Swapping side chains on a minibinder for a LysR family regulator

The target is a LysR family transcriptional regulator from Actinomycetes.

Target sequence: MDLNLLKGLDALLEHRSVQDAAAQLGLTQPAVSRILARLRTATGDAILVRAGREMVPTGRALELRDEVRDLVARAESVLAPRRRPRSCDVVARVHRPLPRRVPVGGRADPRTDGG

Starting binder sequence: SRKDELREVKGPLESFFARMRDAIIAKAERRGELGSPATKERLRVHREDSDAALGQFDRALAQ

Every structure and binding outcome described here is a prediction, with no measured affinity behind it.

The first design carried R2Y/I24L, both in the binder's first helix. R2 had hydrogen-bonded to the backbone of target V78 while sitting near the like charge of target R82, and I24 had rested against target A42 and T43. Of the two, the starting binder and this variant, the variant was the better predicted binder, and it became the best design so far. Y2 kept the hydrogen bond and added packing against V78, while L24 touched only T43. Trading charge repulsion for a ring that covers a nonpolar side chain may have helped, but the swaps came together, so neither can take the credit alone.

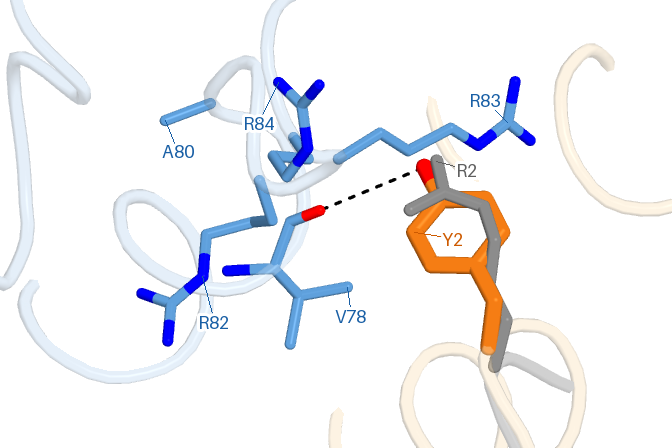
R2Y is shown near target V78, R82 and R83, with the old side chain gray, the new one orange and target residues blue. These views use one predicted model apiece and draw its polar contacts as dashes; a bond that most other predictions lack is treated as absent in the text.

Next came R42D, in the second helix, where the binder's arginine had leaned on target T41. Against the target, the R42D form was predicted to perform worse than the best design so far, and it was dropped. D42 still touched T41, but binder E48 lost its salt bridge to target R38, and binder D49 lost its packing there. Another acid on this already acidic stretch may have unsettled the arrangement around R38.

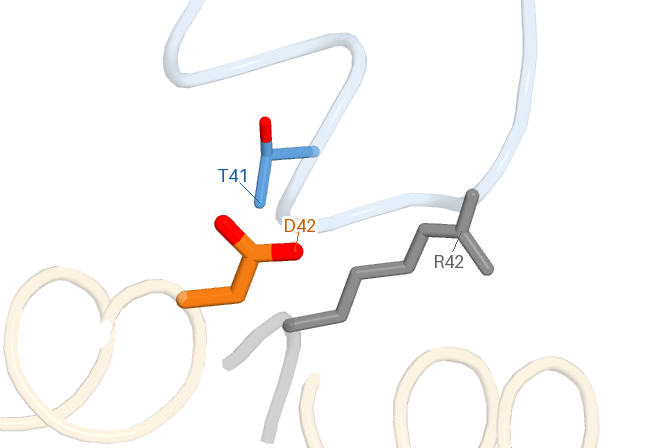
R42D is shown with target T41.

E48A changed the second-helix glutamate that formed a salt bridge with target R38. With this swap, the complex was expected to be less stable, so E48 stayed. A48 made no lasting contact with the target. The likely cost was the loss of a negative charge near the positive R38.

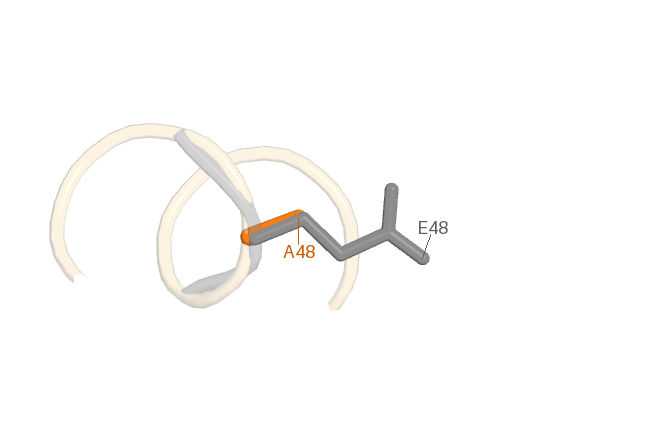
E48A is shown with the old binder laid onto the new pose and no target residue close enough to draw.

L24V shortened the first-helix side chain that lay against target T43. Compared with the best design so far, this binder showed essentially no change in predicted affinity, and leucine was retained. V24 only grazed target A42, and binder M20 lost touch with T43, while binder F57 gained contact with target V78. Close packing at position 24 seemed to matter little.

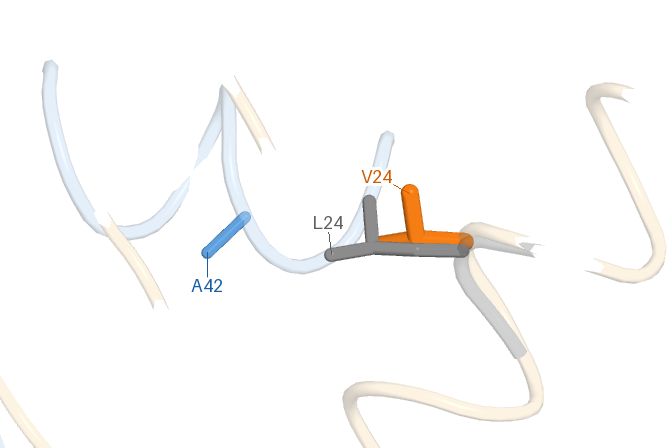
L24V is shown near target A42, with the old binder laid onto the new pose.

E48K reversed the charge of the binder residue paired with target R38. Between the variant and the best design so far, the prediction favored the latter. K48 found no stable partner, and binder M20 and D49 lost their packing against target T43 and R38, respectively. Like alanine, lysine probably suffered from lacking the acid, and its positive charge could also have repelled R38.

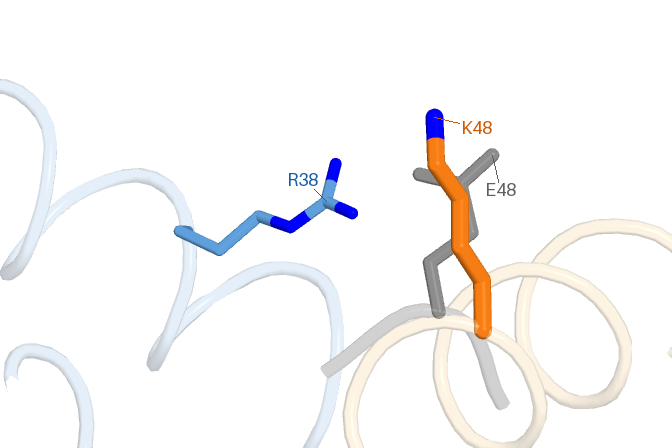
E48K is shown with target R38.

E8Q removed a charge from the first helix, at a residue that made a backbone hydrogen bond with target R74. The E8Q form was modelled as performing on a par with the best design so far and was not adopted. Q8 made the same bond. An interaction through the backbone need not depend on side-chain charge, which probably explains the tolerance.

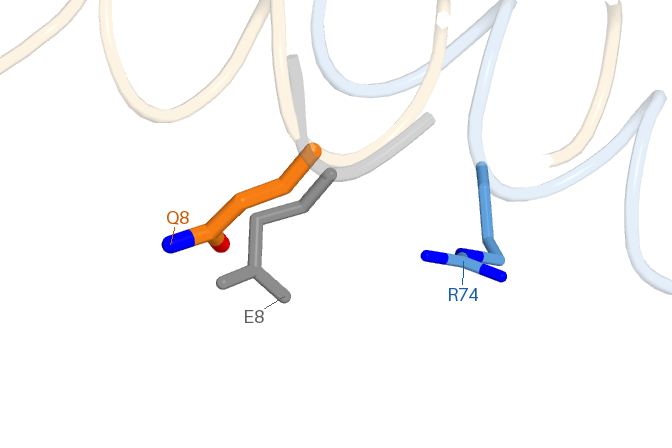
E8Q is shown with target R74.

V45A trimmed a second-helix valine that nestled against target R38, T41 and A42. Once the binder had this swap, the computed complex was less stable, and valine was kept. A45 still met T41 and A42 but no longer reached R38. The branched valine likely filled space against the nonpolar stem of that arginine, which a lone methyl group could not do.

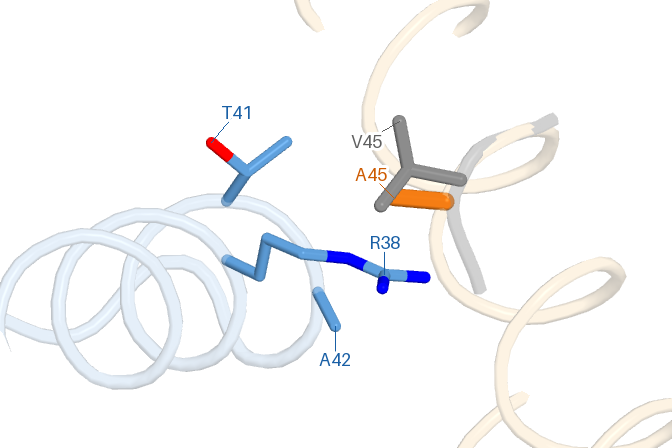
V45A is shown among target R38, T41 and A42.

Q56R altered a residue late in the second helix that had lain against target L79. Relative to the best design so far, this binder showed a loss of predicted affinity and was set aside. R56 still touched L79, and binder F57 gained contact with target V78, so the contacts did not explain the loss. A longer, charged side chain may simply have suited this spot less well.

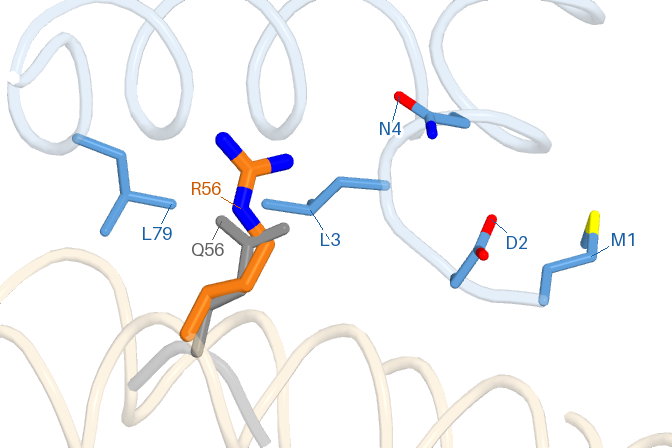
Q56R is shown beside target L79 and the stretch from M1 to N4.

R42S returned to the binder arginine resting on target T41. Of the two designs, the variant was predicted to bind better, and it became the best design so far. S42 hydrogen-bonded to the backbone of T41, and binder F57 picked up contact with target V78. A small, neutral hydroxyl can donate a hydrogen bond to a backbone carbonyl, whereas a charged aspartate cannot, which may be why the two replacements fared so differently.

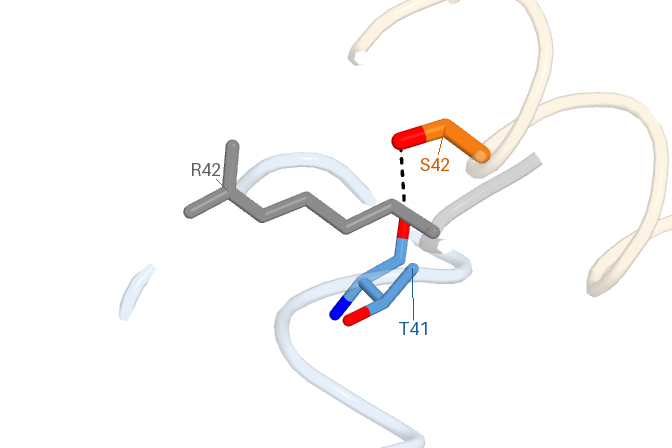
R42S is shown with target T41.

D49S changed a second-helix aspartate that touched target L5 and R38 and formed a salt bridge with the latter. The D49S form was predicted to outperform the best design so far and was carried forward. S49 only brushed target M1, L5 and R38, so the gain came with less contact. One possibility is that stripping water from a carboxylate beside the nonpolar L5 had cost more than the salt bridge repaid, especially with binder E48 already serving R38.

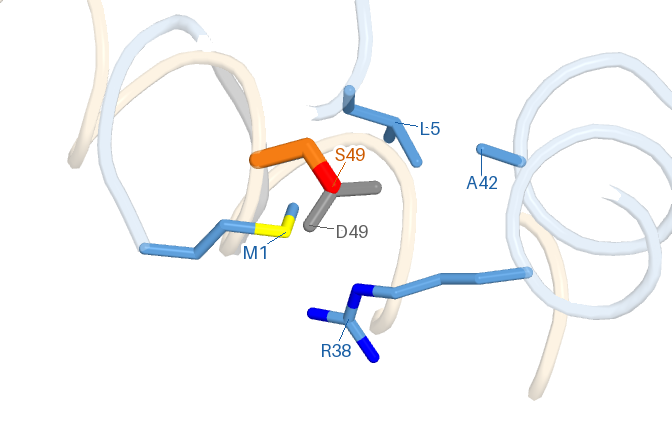
D49S is shown with target M1, L5, R38 and A42.

E41T replaced a second-helix glutamate that had only glancing contact with target T41. With this swap, the complex was expected to be about as stable as before, and the glutamate remained. The binder's new threonine was just as loosely engaged, suggesting that this position lay at the fringe of the interface.

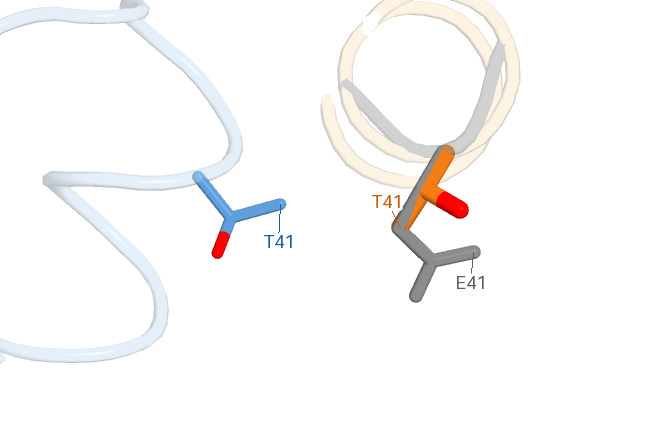
Binder swap E41T is shown with the target's own T41.

A53R put a long, charged side chain in the second helix, where alanine had sat against target L3. Compared with the best design so far, this binder showed a large loss of predicted affinity and was discarded. It could not be placed reliably on the target, so its contacts were unknown. Most likely the arginine did not fit a snug, nonpolar space that had suited a methyl group.

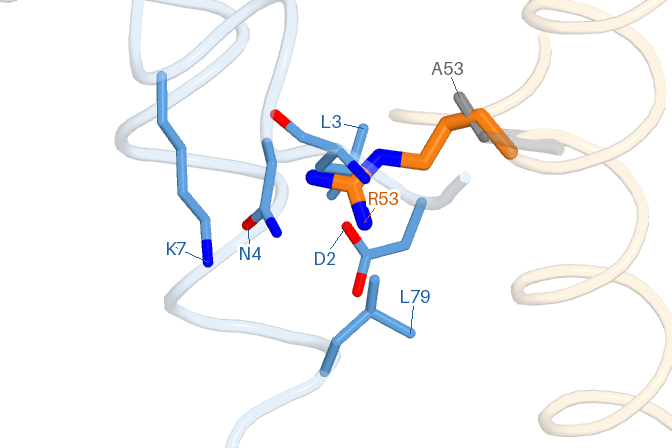
A53R is shown near target D2, L3, N4, K7 and L79, with the variant laid onto the earlier design's pose.

E8S revisited the binder residue with the backbone hydrogen bond to target R74. Neither the variant nor the best design so far emerged as the better predicted binder, so E8 stayed. S8 preserved the bond, as glutamine had. Side-chain length apparently mattered as little here as charge.

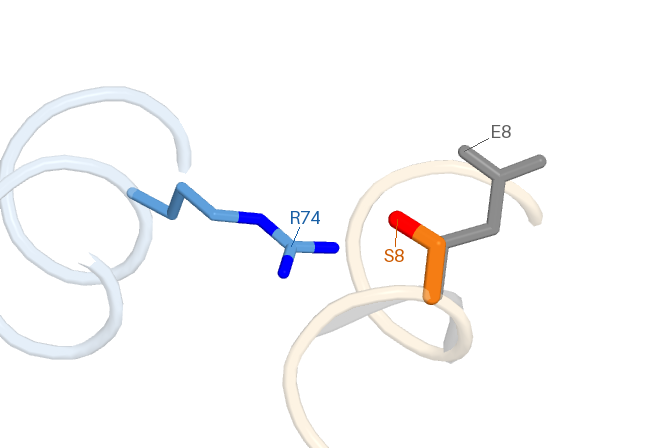
E8S is shown with target R74.

L24F enlarged the binder side chain next to target T43. Against the target, this form was computed to do about as well as the best design so far, and it was not taken up. F24 reached target G44 as well as T43. Since valine had also made little difference, the position seemed to accept nonpolar residues of various sizes without rewarding extra contact.

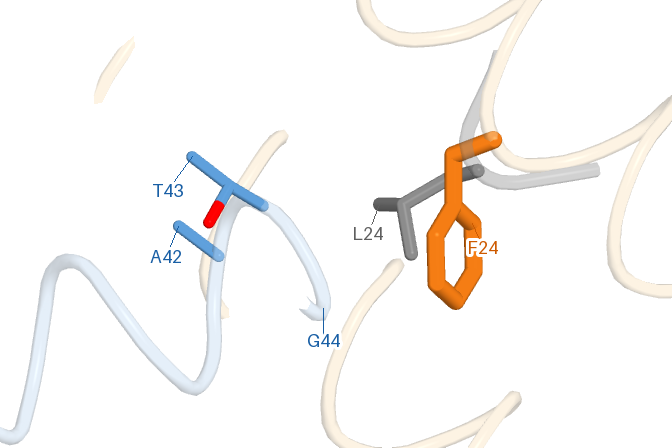
L24F is shown with target A42, T43 and G44.

R19K exchanged one positive residue for another in the first helix, where arginine had formed a salt bridge with target E67. With lysine in place, the complex was predicted to be far less stable, and R19 was kept. Yet K19 still paired with E67. Elsewhere, binder Y2 lost its packing against target R82, and binder E5 gained a salt bridge with target R86. Arginine's flat guanidinium group may grip a carboxylate better than lysine's amine, but the contacts did not account for so large a drop.

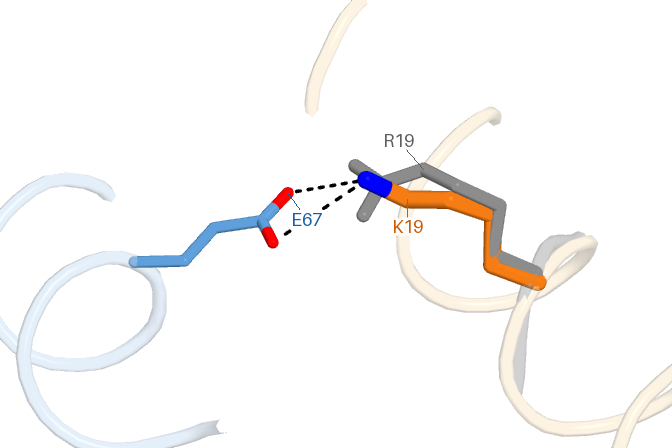
R19K is shown with target E67.

E48D shortened the binder acid that paired with target R38. Compared with the best design so far, this binder showed no real change in predicted affinity, and glutamate was retained. D48 held no steady contact, although binder L13 gained one with target L71. Alanine and lysine had both done worse, albeit in an earlier design, so a negative charge near R38 may have mattered more than a fixed salt bridge.

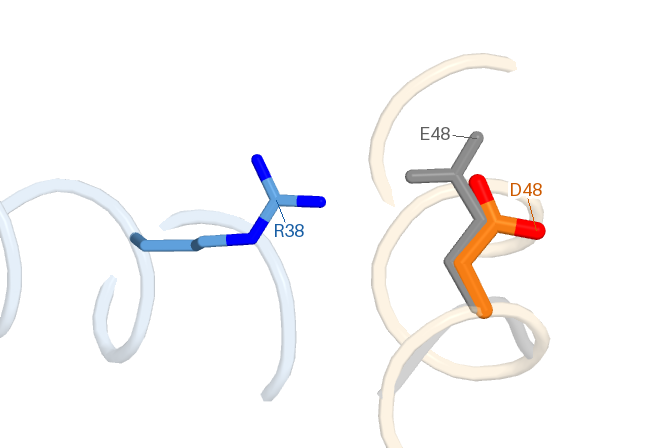
E48D is shown with target R38.

S49D/F57L made two swaps in the second helix. S49 had lightly touched target M1, L5 and R38, and F57 had covered target A75, V78 and L79. Of the two designs, the best design so far was the better predicted binder by a wide margin, and both swaps were dropped. D49 regained its packing and its salt bridge with R38, while L57 reached only L79. Binder V9 also lost contact with target V78, and binder E5 lost its salt bridge to target R82. Aspartate had already been less favorable at 49, and the smaller leucine may have loosened a nonpolar cluster, but their shares of the loss could not be separated.

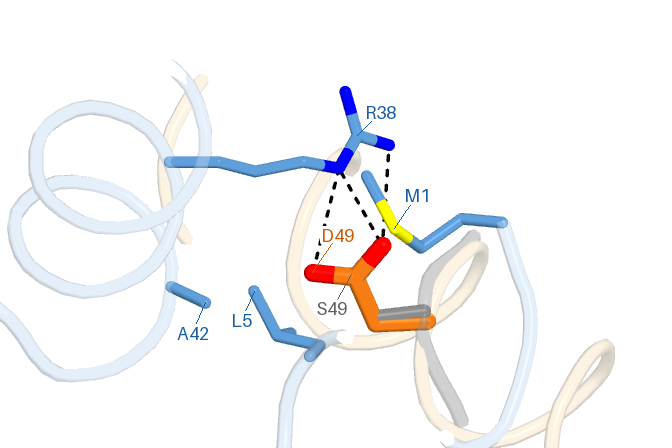
The S49D swap is shown with target M1, L5, R38 and A42.

Y2E replaced the first-helix tyrosine that hydrogen-bonded to the backbone of target V78 and lay against V78 and R82. The Y2E form was predicted to perform worse than the best design so far and was rejected. E2 made no lasting contact, and binder E5 lost its salt bridge to R82. An acid might seem a natural partner for that arginine, but it apparently could not replace the ring's packing and the hydrogen bond.

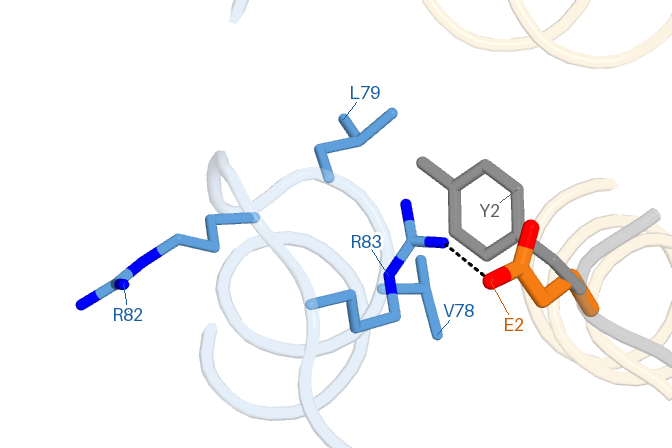
Y2E is shown near target V78, L79, R82 and R83.

The best design overall carried R2Y/I24L/R42S/D49S. It was predicted to bind far better than the starting binder, with a confidently modelled interface.

Final binder sequence: SYKDELREVKGPLESFFARMRDALIAKAERRGELGSPATKESLRVHRESSDAALGQFDRALAQ

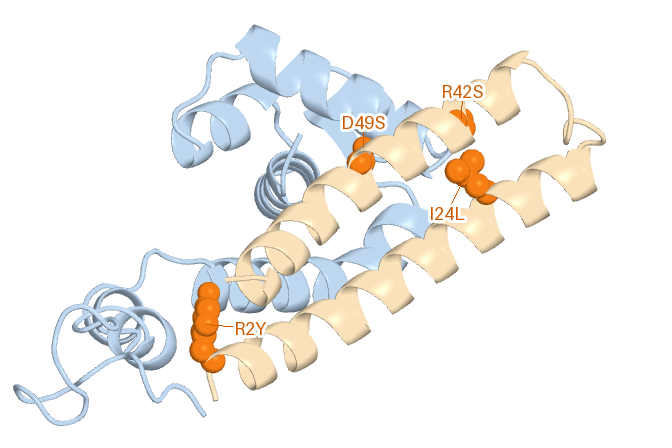
The final complex is shown with the target pale blue, the binder pale orange and the side chains that differ from the start as orange spheres.

For this target, the predictions favored a nonpolar core edged with specific polar contacts. Binder L6, V9 and F57 covered the patch around target A75, V78 and L79, while binder F16 lay against target L64, V68 and L71 and binder F17 against target L6. Of these, only F57 was swapped, and never alone. Nearby, the favored binder residues were tyrosine at 2, arginine at 19 to meet target E67, a small alanine at 53 against target L3, and glutamine at 56. Around target R38 and T41, the preference was for valine at binder position 45, an acid at 48, and small, neutral serines at 42 and 49. Binder positions 8, 24 and 41 tolerated the swaps tried. The predictions argued against acids at 2, 42 and 49, lysine at 19, alanine at 45, loss of the negative charge at 48, and arginine at 53 or 56.